Student: The target is the EVE domain-containing protein from Emiliania huxleyi.

Target sequence: FWLIKSEPADYSIAALRVEGRTVWDGVRNPTARKHLRAMQVGDQCLFYHSSCKQIGVVGLATVCRAHYADPADQAWAVVDVEYQDTYRQIISLDALKQHRDGALAGMALFKMSRLSVQPVS

Starting minibinder: MKAEILEELKAMLQVAKRYYRRLSRRAPPNDPNRIRLKRLIEAAKDAIKVVESSDGDGDRRRIERRARRVRRRFKKMVAIFQRERRRRRRRD

In silico complex, binder last:
Amino acid sequence: FWLIKSEPADYSIAALRVEGRTVWDGVRNPTARKHLRAMQVGDQCLFYHSSCKQIGVVGLATVCRAHYADPADQAWAVVDVEYQDTYRQIISLDALKQHRDGALAGMALFKMSRLSVQPVS
Amino acid sequence: MKAEILEELKAMLQVAKRYYRRLSRRAPPNDPNRIRLKRLIEAAKDAIKVVESSDGDGDRRRIERRARRVRRRFKKMVAIFQRERRRRRRRD
């Protein structure tokens, strides 16, 4: 699994649902770029809403095209993702924190607030 | 029901605005798809205004019909842009 962050005012899970599939672009962090390059078609991504009133995992997307050069800047990478599901109940940041010492140990989400693409164990 | 329709309309508006910004960097104001996107954005904004001003349950048929019209136009635009992306990928 992966986790991808988006501000819902910018691009929400509802936007992905109505579009169906999209390019996951605008990623400008070298660590996030490494993770995008490691993604494979069929990999599942937890869709995470940030900088909003209801912060947390809101749904699922699936990688439908492996990494390629970002059209806006070829030094950076993108993937394509497609909509999979919207959860009826958000998995809040607080709920994720309750598992940080267990199954979610070592998640960059708890340490690197600006990392928009990261692996999930 | 009203909240779900409003969420969908706002999501479609968000996506249409993204397509419009991207196309506007490479196409002139008279490009047919740029014009269609601008009209779609205006239609989505109008539909949102109608839904926000409605008495949700009492206006259900009207707001559902309005949202359906926007959705149909939106899906056509998405299909056009996704087809064009595939063609450019094949050429590259």
């Amino acid at each position: 699994f992966w986790l991808i962050k988006s501000e819902p005012a910018d691009y929400s899970i509802a936007a992905l649902r109505v579009e169906g599939r999209t390019v996951w672009d605008g990623v400008r962090n070298p660590t996030a770029r490494k993770h995008l390059r490691a993604m494979q078609v069929g990999d599942q991504c937890l869709f995470y809403h940030s900088s909003c009133k209801q912060i947390g995992v809101v749904g699922l997307a699936t990688v439908c095209r492996a990494h390629y050069a970002d059209p806006a800047d070829q030094a950076w990478a993108v993937v394509d993702v497609e909509y999979q599901d919207t959860y009826r109940q958000i998995i809040s940041l607080d709920a994720l924190k309750q598992h940080r010492d267990g199954a979610l140990a070592g998640m960059a989400l708890f340490k690197m607030s600006r990392l928009s693409v990261q692996p999930v164990s | 029901m009203k909240a779900e329709i409003l969420e969908e309309l706002k999501a479609m508006l968000q996506v249409a605005k993204r397509y419009y910004r991207r196309l506007s960097r490479r196409a002139p104001p008279n490009d047919p798809n740029r014009i269609r996107l601008k009209r779609l954005i205006e239609a989505a904004k109008d539909a949102i205004k109608v839904v926000e001003s409605s008495d949700g349950d009492g206006d259900r048929r009207r707001i559902e019909r309005r949202a359906r019209r926007v959705r149909r136009r939106f899906k056509k635009m998405v299909a056009i842009f996704q087809r064009e992306r595939r063609r450019r990928r094949r050429r590259d």

All structures and effects on binding here are computed, from a prediction model's assessment of the interface, rather than measured.

The first round makes binder substitutions A11I in helix 1 and Q82E in helix 3. A11 rests against target A14 and V18, and Q82 hydrogen-bonds to the backbone of target R21. What happens?

Tutor: The variant is a poorer predicted binder, so the start remains the incumbent. It docks differently, with I11 against target R17 and E82 against target Y11. Isoleucine may be too bulky for the original fit, and glutamate cannot donate hydrogen bonds as glutamine does.

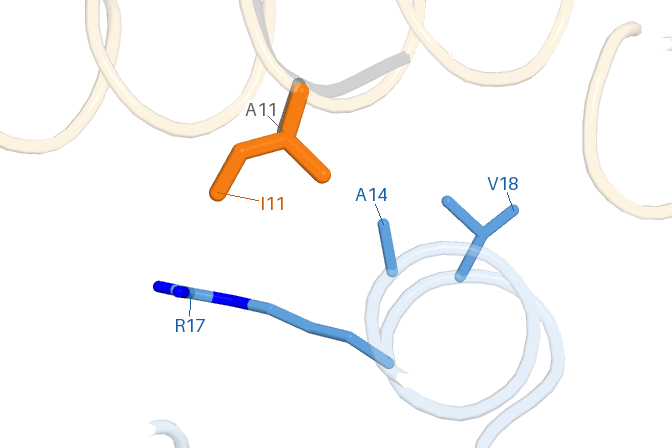
A11I near target A14, R17 and V18, with the old binder overlaid on the new pose (old side chain gray, new orange, target blue). Throughout, dashed lines are the polar contacts of just the one model drawn; the text goes by what most predictions agree on, which may be fewer bonds.

Student: What about E7R and R22M in helix 1? E7 touches target A14 and forms a salt bridge with target R17, while R22 pairs with target D25.

Tutor: They are predicted to weaken binding greatly. The binder shifts, R7 finds no stable partner, M22 only grazes target A9, and binder Q14 loses target D10 and Y11. Removing both salt bridges probably unseats the helix.

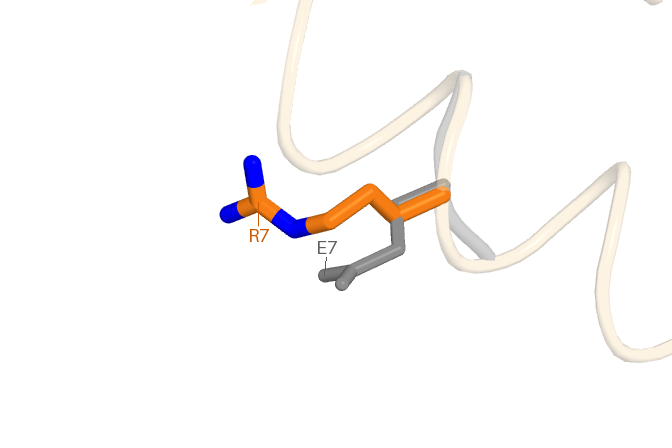
E7R, with the old binder overlaid on the new pose.

Student: Next, E7G comes with V15I. E7 meets target A14 and R17, and V15, also in helix 1, lies against target A15 and E19.

Tutor: This design is predicted to bind far more weakly. It has no reliable placement, so contacts cannot explain the result, though glycine removes a charge and may loosen the helix.

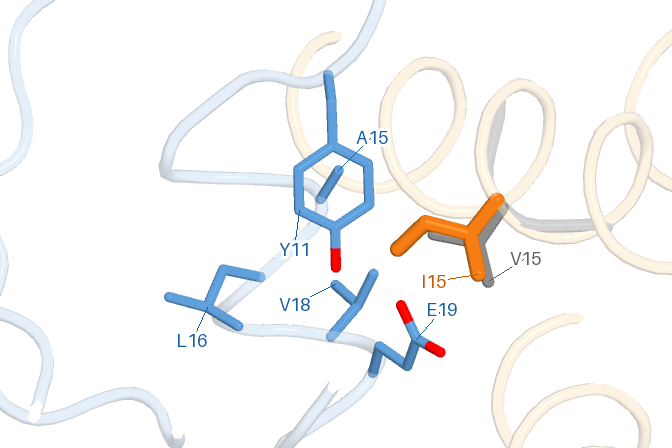
V15I overlaid on the earlier pose, near target A15, V18 and E19.

Student: And Y19H with F74Y? Y19 in helix 1 touches and hydrogen-bonds to target E19, and F74 in helix 3 covers target V18 and E19.

Tutor: That is a much poorer predicted binder, with an uncertain docking position. Both rings address the same patch, which may be sensitive to their size and polarity.

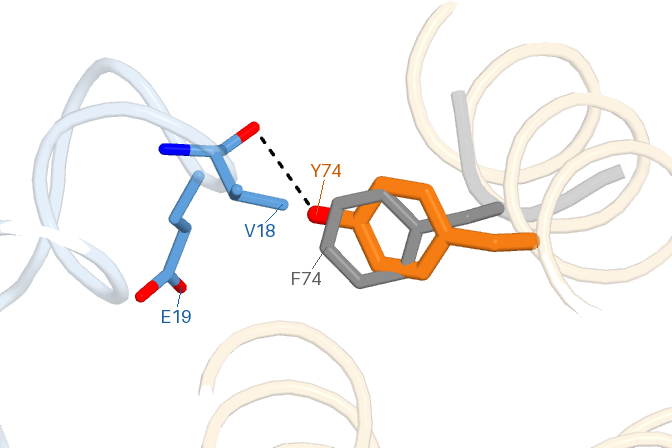
F74Y beside target V18 and E19.

Student: How do E7Q and R89K fare? E7 pairs with target R17, while R89 in helix 3 presses against target R65, another positive residue.

Tutor: Binding is predicted to weaken sharply, and no dependable pose emerges. Glutamine gives up the charge that suits target R17, and lysine keeps the one that opposes target R65, but that explanation is tentative.

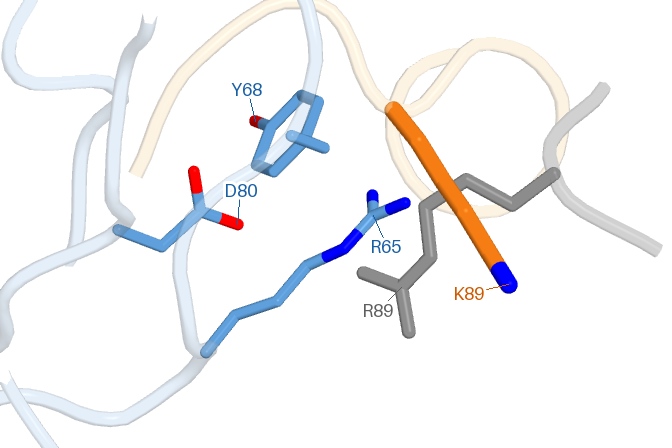
R89K overlaid on the earlier pose, near target R65, Y68 and D80.

Student: Now R18A and R22Y in helix 1. Both arginines form salt bridges with target D25, and R18 also leans on target Y11.

Tutor: The pair is predicted to weaken binding. The binder settles in another pose, where neither new residue holds a contact. Target D25 probably needs a positive partner.

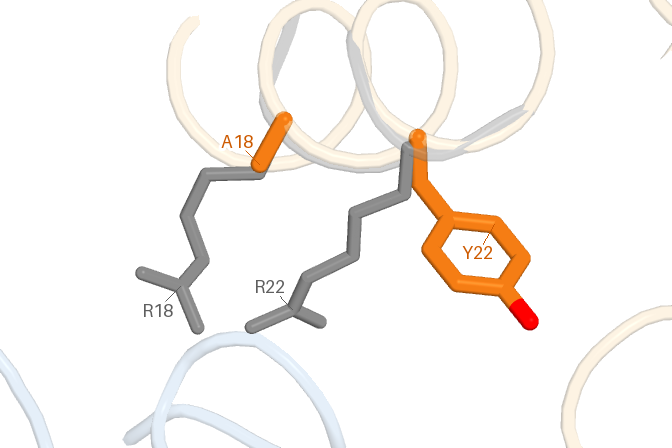
R18A and R22Y, with the old binder overlaid on the new pose.

Student: What of R85H and D92Q? R85 in helix 3 forms a salt bridge with target D80, and D92, in the terminal loop, has no regular partner.

Tutor: This is a better predicted binder and becomes the incumbent. H85 lies against target Y68 and D80 and hydrogen-bonds to both, while Q92 brushes target R65 and Y68. Binder R18 and R22 gain hydrogen bonds to target T22 and the V23 backbone, respectively. A compact polar ring may suit this site, although the two substitutions cannot be credited separately.

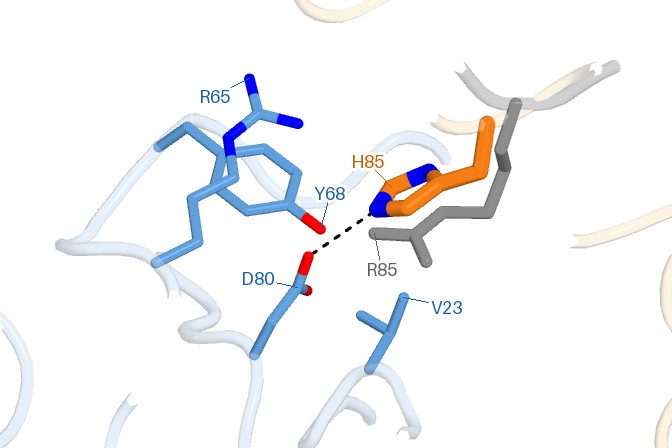
R85H among target V23, R65, Y68 and D80.

Student: On that background, V15I returns with R18N. V15 touches target A15 and E19; R18 engages target Y11, T22, V23 and D25.

Tutor: Predicted binding is about the same, so the incumbent stays. I15 additionally reaches target V18, while N18 only skims target Y11. Binder R21 now pairs with target D25, which may compensate for the missing arginine.

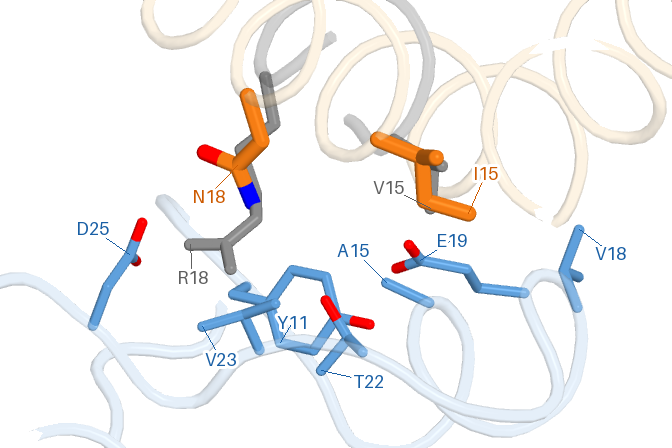
V15I and R18N near target Y11, A15, V18, E19 and D25.

Student: Then R22Y with Q92F? R22 holds target D25 and the backbone of target V23, and Q92 lightly touches target R65 and Y68.

Tutor: The variant is predicted to bind much more weakly. It cannot be placed with confidence, so the lost salt bridge is only a plausible cause.

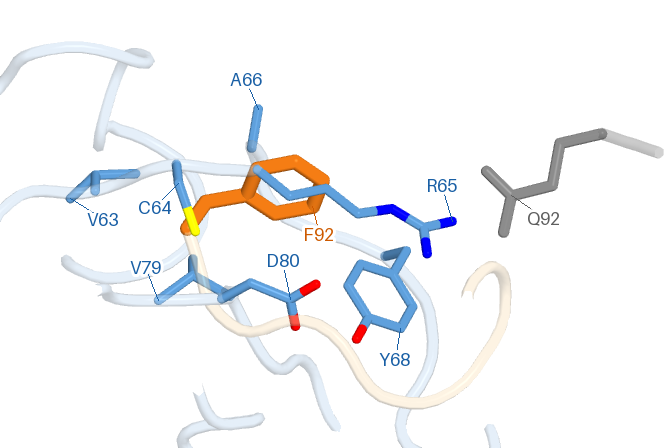
Q92F overlaid on the earlier pose, near target R65, Y68 and D80.

Student: Next are Q82R and R89V in helix 3. Q82 hydrogen-bonds to the backbone of target E19 and R21, and R89 still sits against target R65.

Tutor: Together they are predicted to strengthen binding, and both are carried forward. R82 keeps those hydrogen bonds and lies along target R21 despite their like charges. V89 nestles against target Y68 and P71, and binder R21 gains a salt bridge to target D10. Exchanging repulsion at position 89 for nonpolar packing may help, but neither substitution is isolated.

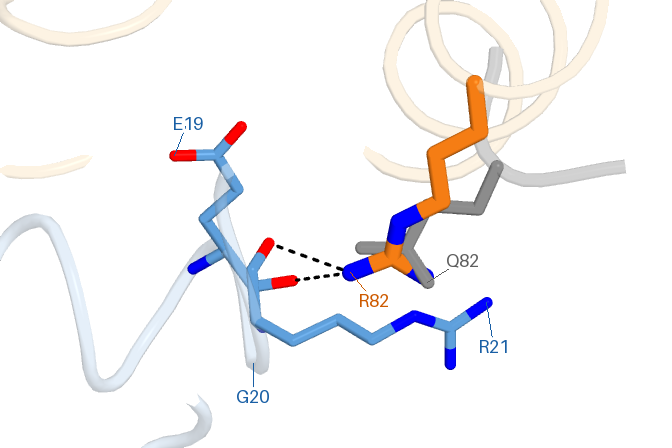
Q82R beside target E19, G20 and R21.

Student: What about R26F in helix 1 and N30S in the following loop? Neither original residue consistently touches the target.

Tutor: Predicted binding is essentially unchanged, and neither is kept. The new residues make no lasting contact either, which probably explains it.

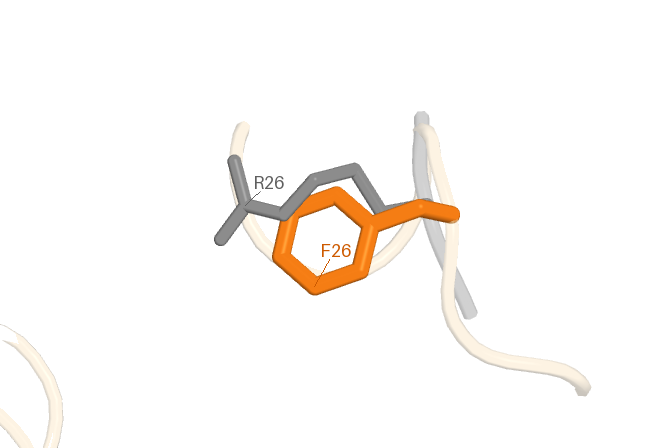
R26F, with no target residue near enough to draw.

Student: And A11G with K75R? A11 sits against target A14 and V18, while K75 in helix 3 has no stable contact in this incumbent.

Tutor: The design is predicted to bind about as tightly, and the incumbent stands. G11 faintly touches target A14, A15 and V18, and R75 stays free. Added contacts from binder Q14 and R18 may offset the lost methyl group.

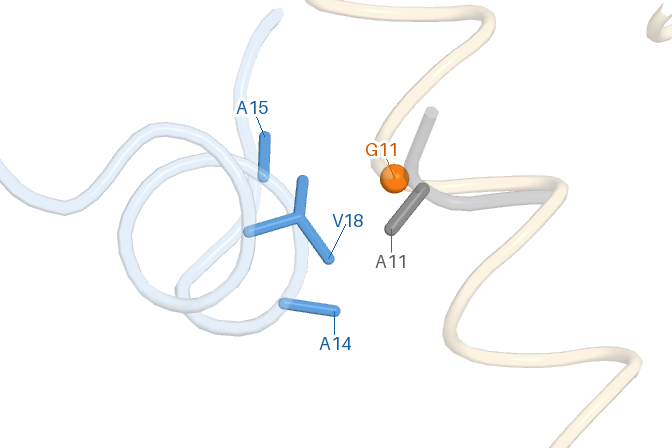
A11G facing target A14, A15 and V18.

Student: Now R22L and H85Y. R22 pairs with target D25; H85 fits against target V23, Y68 and P71, hydrogen-bonding to that tyrosine.

Tutor: This is a far poorer predicted binder. L22 has no steady partner, Y85 retains only target V23, and the salt bridge from binder R21 to target D10 disappears. Lost charge, an oversized ring or both could be responsible.

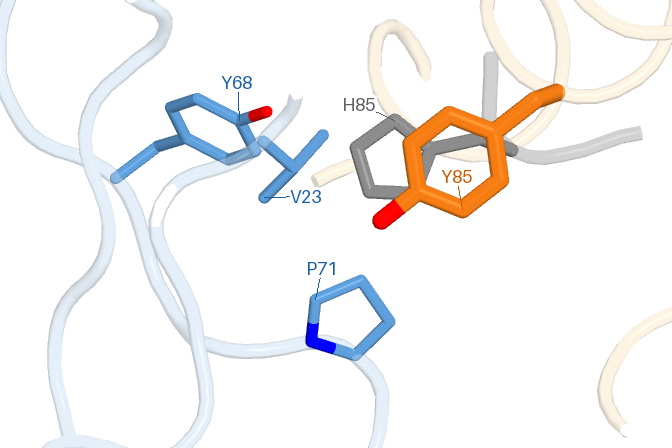
H85Y near target V23, Y68 and P71.

Student: A11G appears again, with R34V in helix 2. A11 touches target A14 and V18, and R34 has no regular target contact.

Tutor: There is little change in predicted binding, so neither is adopted. G11 again grazes its patch, V34 stays uninvolved, and binder E7 and E8 settle against target A14 and V18, respectively. Position 11 seems to tolerate shrinking.

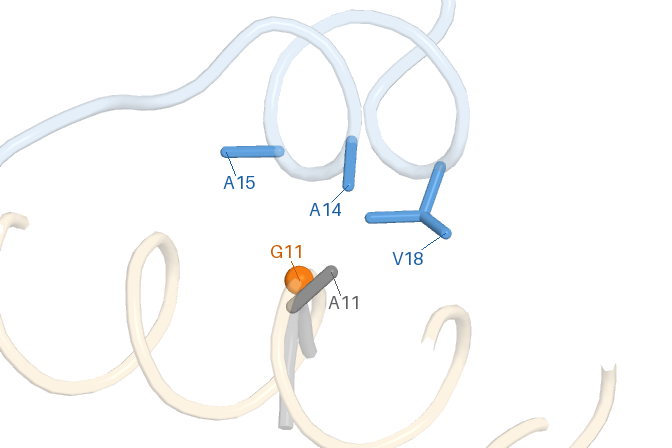
A11G beside target A14, A15 and V18.

Student: How about E8R with Q92E? E8 in helix 1 just reaches target V18. Q92 now rests on target P71 and Q74, hydrogen-bonding to the latter.

Tutor: That variant is predicted to bind more weakly. R8 remains at the fringe of target V18, and E92 keeps the hydrogen bond but loses the packing. That loss may matter, as may the altered charges.

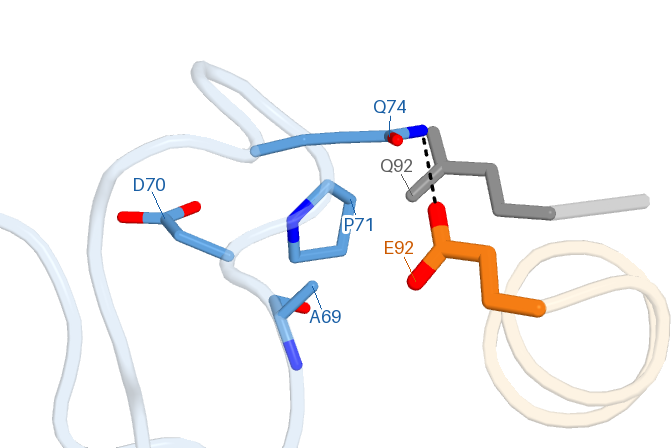
Q92E near target D70, P71 and Q74.

Student: And R18H with R82F? R18 meets target Y11 and D25, while R82 lies along target R21 and bonds to the backbone of target E19 and R21.

Tutor: They are predicted to weaken binding substantially. H18 holds no contact, and F82 touches target R21 without hydrogen bonds. Since R18N was tolerated when another arginine stepped in, the likely problem is the uncompensated salt bridge, the missing backbone bonds or both.

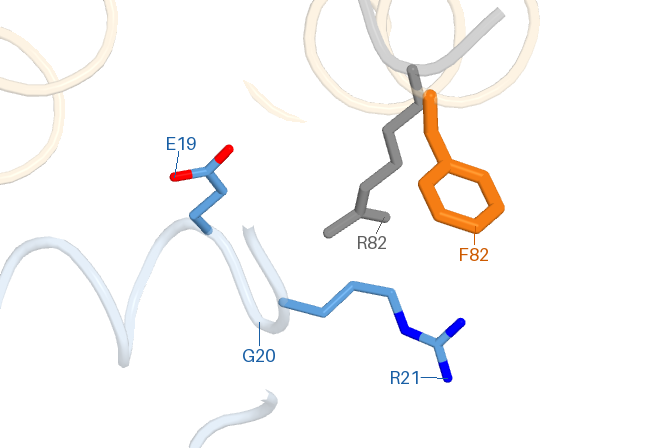
R82F beside target E19, G20 and R21.

Student: Which design comes out best overall?

Tutor: The incumbent carrying Q82R, R85H, R89V and D92Q. It is a far better predicted binder than the start, with a confidently modelled interface.

Final sequence: MKAEILEELKAMLQVAKRYYRRLSRRAPPNDPNRIRLKRLIEAAKDAIKVVESSDGDGDRRRIERRARRVRRRFKKMVAIFRREHRRRVRRQ

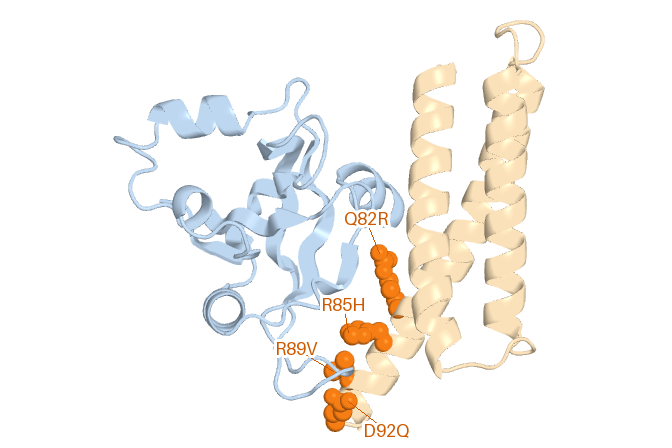
The final complex, with the target pale blue, the binder pale orange and side chains that differ from the start as orange spheres.

Student: So what does this target want from a binder?

Tutor: Along helix 1, the predictions favor a small residue at 11 and nonpolar side chains at 12 and 15, against target A14, A15, V18 and E19. Binder Q14 hydrogen-bonds to the target loop from P8 to S12, and arginines at 18, 21 and 22 meet target D10 and D25. The binder's aromatic Y19 and F74 engage target E19.

Along helix 3 and the tail, they favor a hydrogen-bond donor at 82 for the target backbone, histidine at 85 and a compact nonpolar residue at 89 against target Y68 and P71, and neutral glutamine at 92.

They argue against replacing binder E7, R22 or the Y19 and F74 pair, adding bulk at 11, placing tyrosine at 85, or removing the donor at 82. Each warning comes from paired substitutions, so the blame on any one position remains an inference.